Shaping a minibinder for a Bacteroidota nuclear pore complex subunit

The starting design is a helical minibinder of 65 residues that lies against a mostly helical face of its target, a protein from unclassified Bacteroidota annotated as a nuclear pore complex subunit (possibly just one domain of it). Every structure and binding outcome described here is computed rather than measured.

Target sequence: MDVLNLKGTDDTPTIVLNAEEKVFNISGRSLPEDAASFYNPVLTWLDDFATTQSGVAMKFEVKLEYFNTASSKLLLDIFSKLESINSNNGNSVNLEWYYEDDDEDMMEAGEEYSELVELNFTLKQY

Starting binder: SEAEELFREIAAQRERLEREFPIFFRLAREYFERWEEEGIRDPEERADAIDVFRRVLEAARRRLQ

The binder's Phe21, in a loop, and Ile23 and Phe24, in helix 2, cover a target patch formed by Leu76, Ala109, Glu112, Tyr113 and Leu116. The backbone at positions 23 and 24 hydrogen-bonds to Glu112. Binder residues Leu27, Tyr31, Asp48 and Val52 surround the target's Lys73, while Arg55, Arg62 and Arg63 in helix 3 make polar contacts.

Each step modifies the reference, meaning the best design so far. Substitutions are always in the binder, and any residue numbered above 65 belongs to the target.

Step 1. What does V52T/R63N do?

Result: The pair is predicted to weaken binding. Val52 packs against the target's Lys73, whereas the more polar Thr52 only grazes Lys73 and Leu76. Asn63 reduces a salt bridge with Glu115 to a hydrogen bond. Either loss could matter, and the starting design remains the reference.

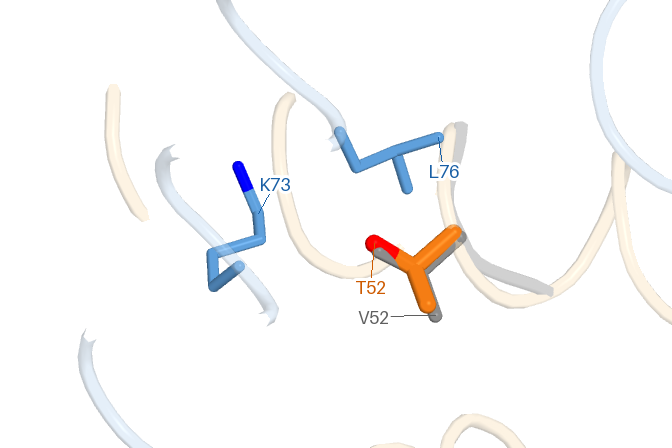
V52T beside target Lys73 and Leu76, with the old side chain gray, the new one orange and target residues blue. The close-ups each come from a single predicted structure, whose polar contacts are dashed; some don't hold up in repeat predictions, and the text doesn't count them.

Step 2. How does F21Y/I23T/F24Y/A59R fare?

Result: It is strongly disfavored by the calculation, which finds no reliable pose. The first three substitutions add hydroxyl groups to side chains that pack on the target, and Arg59 puts a long, charged group where alanine meets Leu116. Burying these polar groups may be costly, but their effects cannot be separated.

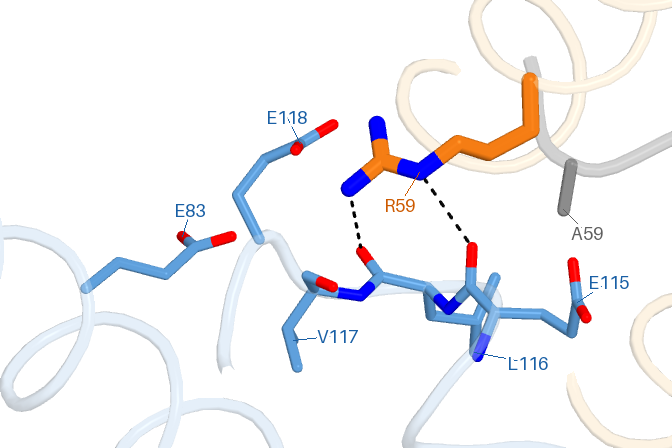
A59R with target Glu115, Leu116 and Glu118.

Step 3. What happens with V52I?

Result: Predicted binding is essentially unchanged. Isoleucine packs on the target's Lys73 just as valine does, so the extra carbon seems to be tolerated without adding anything. The reference keeps Val52.

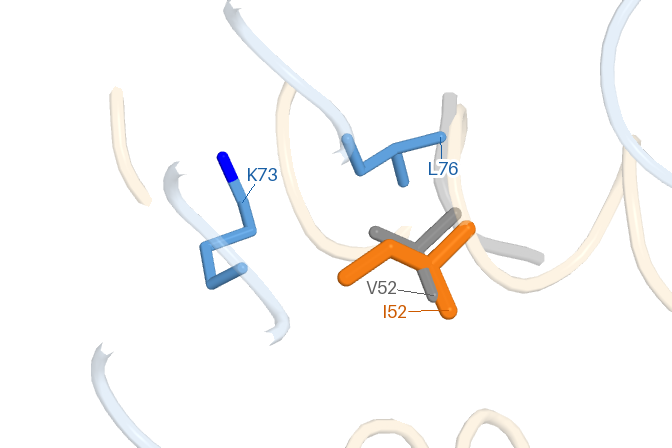
V52I beside target Lys73 and Leu76.

Step 4. What comes of F21I/L27R/R55N/R63Y?

Result: The variant is a far poorer predicted binder, with no dependable placement on the target. Arg27 would bring positive charge beside Lys73, where leucine packs. The substitutions also remove the ring that lies on Glu112 and Leu116 and the arginines that pair with Glu83 and Glu115, so several causes are plausible.

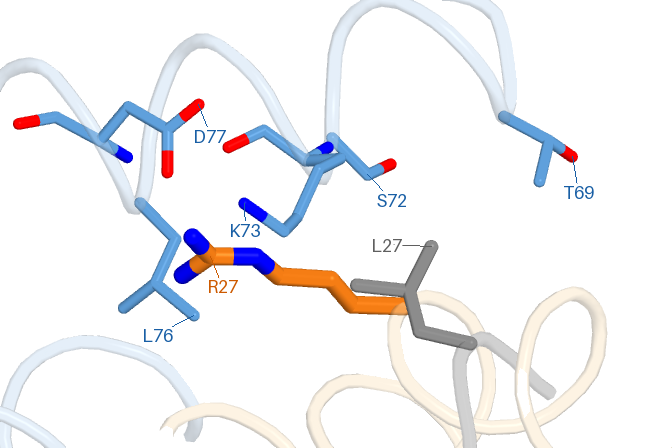
L27R laid onto the earlier design's pose, near target Ser72 and Lys73.

Step 5. What is the effect of F24M?

Result: The modelled interaction gets stronger, and this design becomes the reference. Met24 gives up the ring's packing on the target's Glu112, but keeps the backbone hydrogen bond to it and still packs on Leu76, Tyr113 and Leu116. A flexible nonpolar chain may fit this patch more easily than a rigid ring.

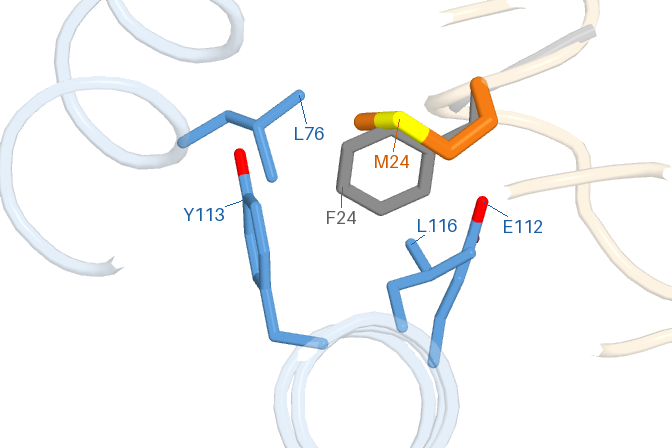
F24M among target Leu76, Glu112, Tyr113 and Leu116.

Step 6. What does I23G do?

Result: It is predicted to weaken binding greatly. In the reference, Ile23 packs on the target's Phe67, Ala109, Glu112 and Tyr113. Glycine retains only the backbone hydrogen bond to Glu112, and the binder's Met24 loses contact with Leu76. The side chain's packing appears important, although glycine may also loosen the helix.

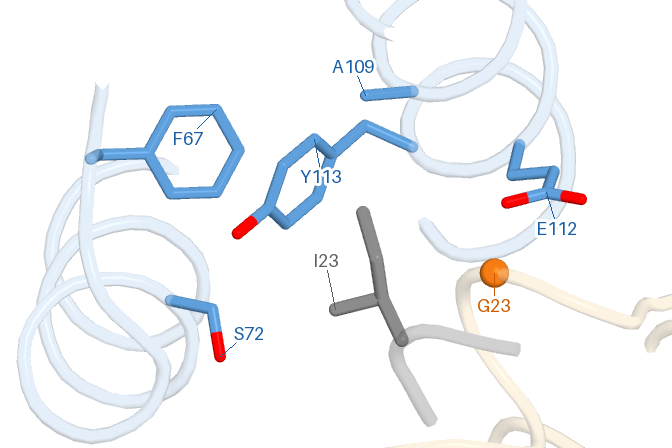
I23G with target Phe67, Ala109, Glu112 and Tyr113.

Step 7. How does I10V/F21D/F25A/A59R compare?

Result: The calculation strongly disfavors it and yields no trustworthy pose. Asp21 puts negative charge where phenylalanine rests on the target's Glu112 and Glu115, which could repel it, and Arg59 again replaces a small contact residue. Ile10 and Phe25 make no lasting target contact, but shrinking them might disturb the binder's fold.

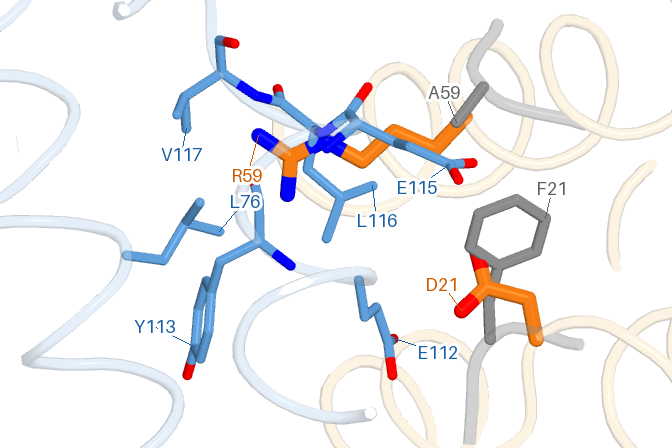
A59R and F21D laid onto the earlier design's pose, near target Glu112, Glu115 and Leu116.

Step 8. What follows from R26E/D48H/V52F/A59Y?

Result: This is a much poorer predicted binder, and its pose is uncertain. In the reference, Arg26 lies on the target's Thr69, Asp48 and Val52 on Lys73, and Ala59 on Glu115. Bulky rings at 52 and 59 could crowd the interface, while His48 removes a negative charge beside the lysine.

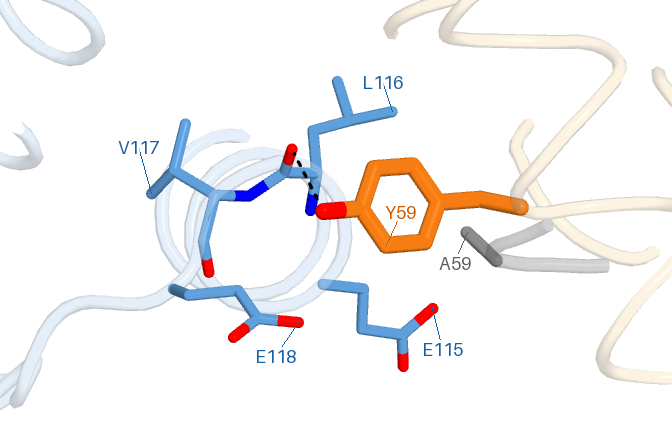
A59Y with target Glu115, Leu116 and Glu118.

Step 9. What happens with F21E/I23G/M24G/R61E?

Result: The modelled interaction gets much weaker. Positions 21 and 23 lose their hold on the target, Gly24 only brushes Glu112, and position 61 stays out of contact. The binder shifts and gains polar contacts, including a salt bridge from its Arg26 to Glu108, but these apparently cannot replace the nonpolar packing.

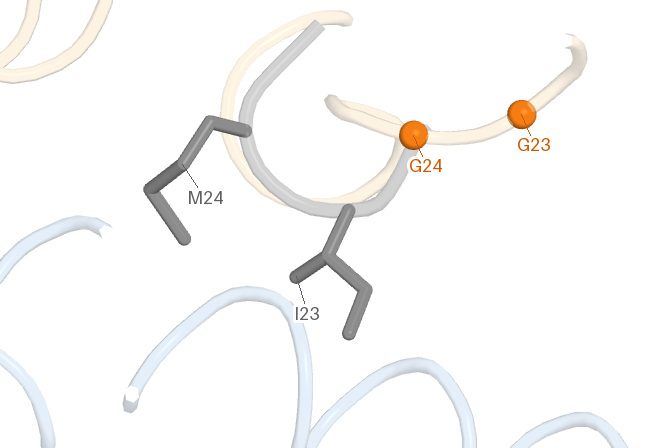
I23G and M24G, with the old binder laid onto the new pose and no target residue near enough to draw.

Step 10. What does R63N do alone?

Result: Predicted binding stays about the same, and the reference keeps Arg63. A hydrogen bond replaces the salt bridge and packing with the target's Glu115, so that charge pair seems dispensable. This points to V52T as the likelier problem in step 1, although the reference has changed since then.

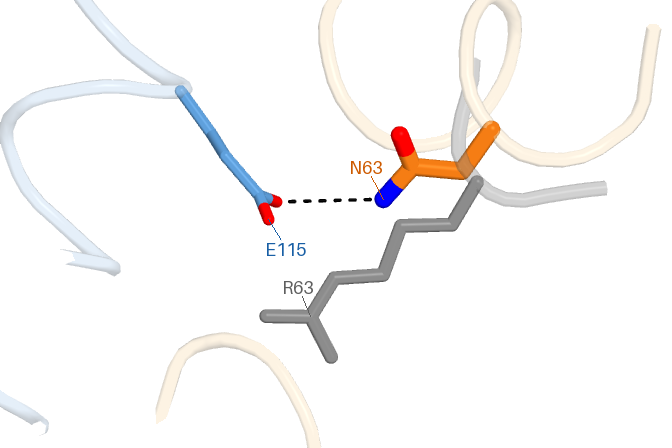
R63N beside target Glu115.

Step 11. How does R26Q/R62Y fare?

Result: The pair is disfavored by the calculation. Gln26 still packs on the target's Thr69 and adds a hydrogen bond to it. Tyr62, however, loses arginine's hydrogen bond to the Glu115 backbone and makes no lasting contact. That makes position 62 the more likely cause, though neither substitution is tested alone.

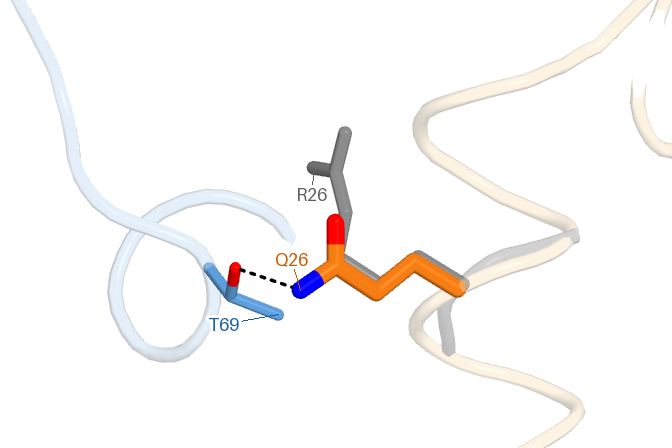
R26Q beside target Thr69.

Step 12. What is the effect of V56E?

Result: Predicted binding weakens sharply, and no reliable pose emerges. Val56 makes only slight contact with the target's Leu116, yet glutamate there would place a charge against a nonpolar surface. The likely cost is stripping water from that charge, so even a marginal contact can restrict the choice of side chain.

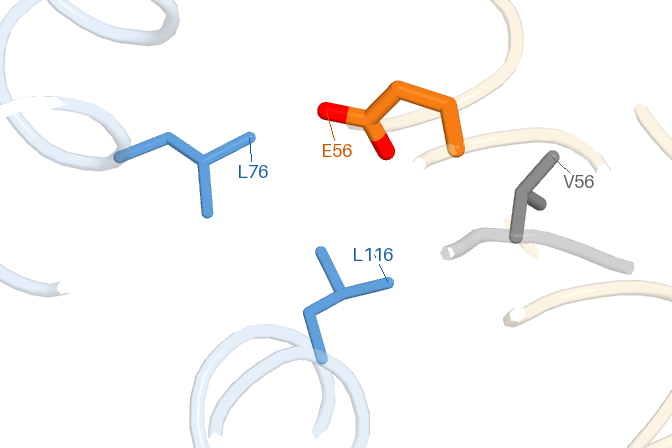
V56E near target Leu76 and Leu116.

Step 13. What comes of I23G/M24G/Y31I/E58A?

Result: The variant is a poorer predicted binder. The glycines give up the packing around the target's Tyr113, though Gly24 keeps its backbone hydrogen bond to Glu112. Ile31 loses tyrosine's light touch on Lys73, and position 58 remains out of contact. The pose shifts and the binder's Asp51 pairs with Lys73, which may be why the loss is milder than with I23G alone.

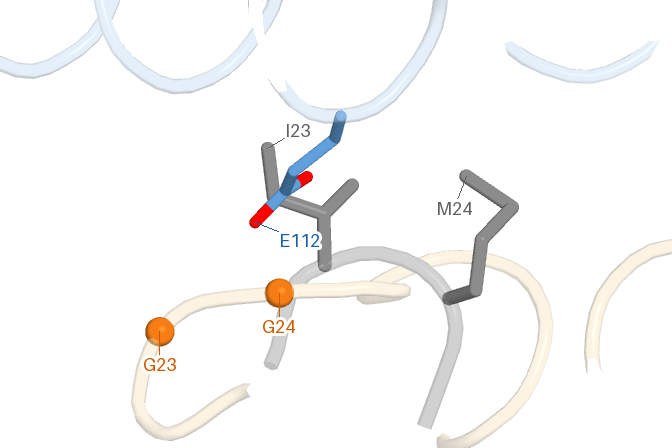
I23G and M24G near target Glu112, with the old binder laid onto the new pose.

Step 14. What does E30K do?

Result: It is predicted to weaken binding. Glu30 just reaches the target's Thr69, and lysine makes no lasting contact. So small a contact change explains little, although reversing a charge in the region of the target's Lys73 may contribute.

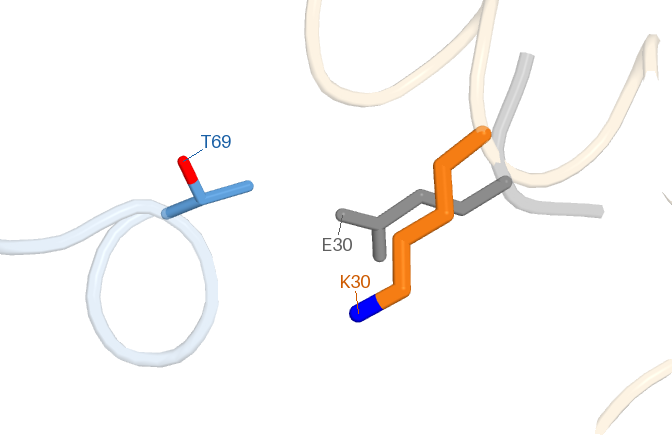
E30K near target Thr69.

Step 15. How does E30F/R55Y compare?

Result: The modelled interaction gets far weaker. Phe30 gains packing on the target's Lys73, and Tyr55 packs on Leu116. Lost are Arg55's contact with Leu76, its salt bridge with Glu83 and its hydrogen bond to the Leu116 backbone. A ring may be a poor replacement for a long, charged chain here, but Phe30 could share the blame.

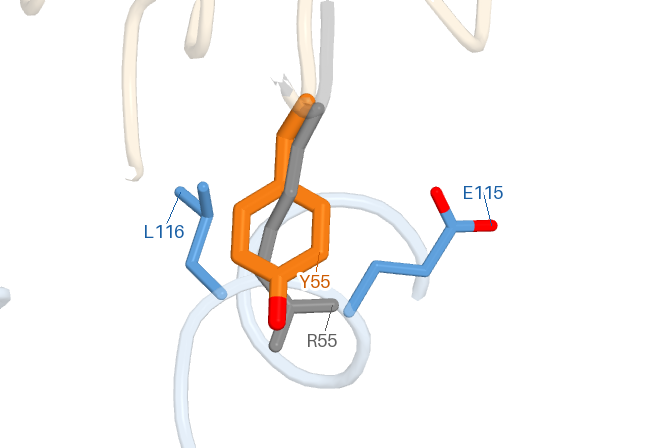
R55Y near target Glu115 and Leu116, with the old binder laid onto the new pose.

Step 16. What happens with R26K/R55K?

Result: Predicted binding is little changed, so the reference keeps both arginines. Lys26 trades packing on the target's Thr69 for a hydrogen bond. Lys55 still lies on Leu76 but loses the polar links to Glu83 and Leu116. Those links may therefore matter less than a long, positive side chain across Leu76.

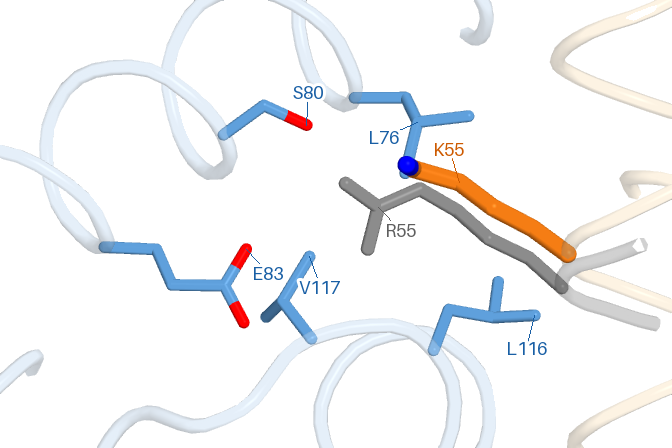
R55K with target Leu76, Ser80, Glu83 and Leu116.

Step 17. What follows from E20L/V56L?

Result: The pair is favored by the calculation and joins Met24 in the new reference. Leu20 lightly touches the target's Glu112, where glutamate made no lasting contact, and removing that negative charge may help. Leu56, like valine, only grazes Leu116. Elsewhere, the binder's Leu27 gains packing on Thr69 and Asp51 pairs with Lys73, while Ile23 and Met24 lose some packing. The gain cannot be assigned to either leucine.

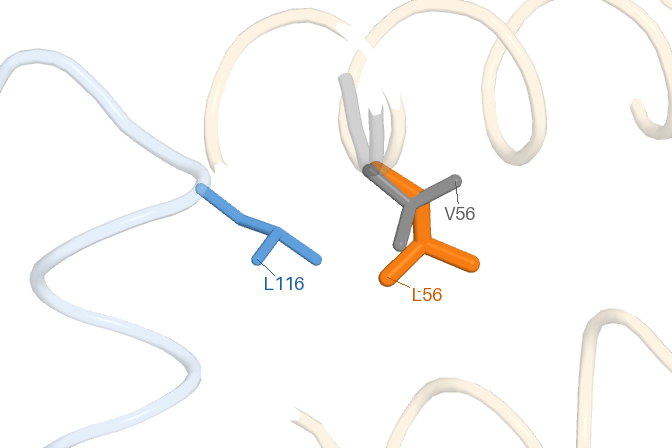
V56L beside target Leu116.

Step 18. How does R55K/E58Q/A59R/R62K fare?

Result: The calculation strongly disfavors this combination. Lys55 keeps only the contact with the target's Leu76, and Lys62 keeps a salt bridge with Glu118 but loses the hydrogen bond to the Glu115 backbone. Gln58 makes no contact. Arg59 adds packing on Leu116, a hydrogen bond to the Glu115 backbone and a salt bridge with Glu118, yet the binder's Met24 loses Tyr113. The new contacts may come at the expense of the overall fit.

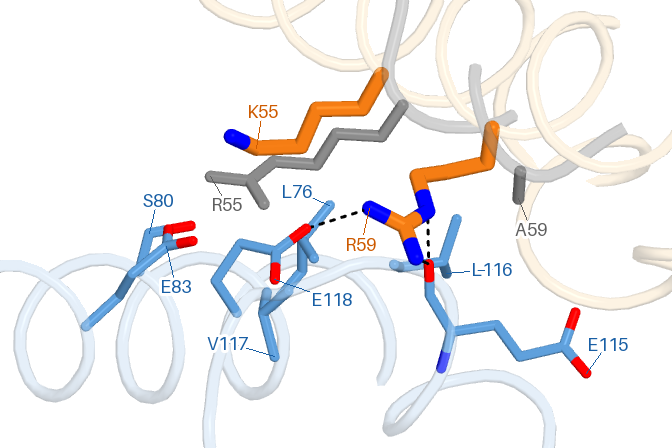
R55K and A59R with target Leu76, Glu83, Glu115, Leu116 and Glu118.

Step 19. What does E2R/M24L/F32L/I50V do?

Result: The variant is a better predicted binder, and all four substitutions are kept. Leu24 preserves the backbone hydrogen bond to the target's Glu112 and the packing on Tyr113. It exchanges contact with Leu116 for packing on Glu112, while the binder's Leu56 now packs on Leu116. Positions 2, 32 and 50 make no lasting target contact but could act through the fold, so Leu24 cannot take sole credit.

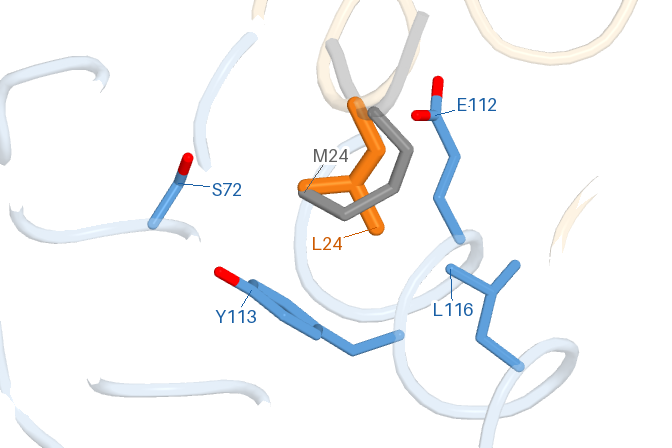
M24L with target Glu112, Tyr113 and Leu116.

This last design is the best overall. It carries E2R/E20L/F24L/F32L/I50V/V56L relative to the start and is a far better predicted binder, with a confidently modelled interface.

Final binder: SRAEELFREIAAQRERLERLFPILFRLAREYLERWEEEGIRDPEERADAVDVFRRLLEAARRRLQ

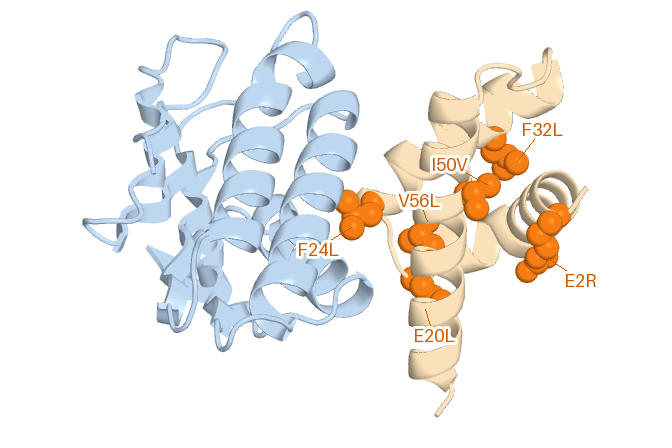
The whole final complex, with the target pale blue, the binder pale orange and side chains that differ from the start as orange spheres.

The predictions favor a nonpolar cluster at binder positions 21, 23 and 24, covering the target's Ala109, Glu112, Tyr113 and Leu116, with backbone hydrogen bonds to Glu112. Ile23 and an aliphatic residue at 24 have the clearest support, while Phe21 is only ever replaced alongside other residues. Position 56 suits valine or leucine facing Leu116. Around the target's Lys73, the favored designs keep Leu27, Val52 (isoleucine does about as well) and the acidic Asp48 and Asp51, even though the target's Asp77 is close.

Along helix 3, the calculations favor a long, positive side chain at 55 across Leu76, and the best design keeps a small Ala59 and Arg62 near Glu115 and Glu118. Position 63 accepts asparagine. The substitutions most clearly disfavored are glycine at 23, glutamate at 56 and, less severely, lysine at 30. Bulky residues at 59 and polar ones at 21, 27 or 52 also accompany weaker predicted binding, but only in combinations, so those warnings are less certain.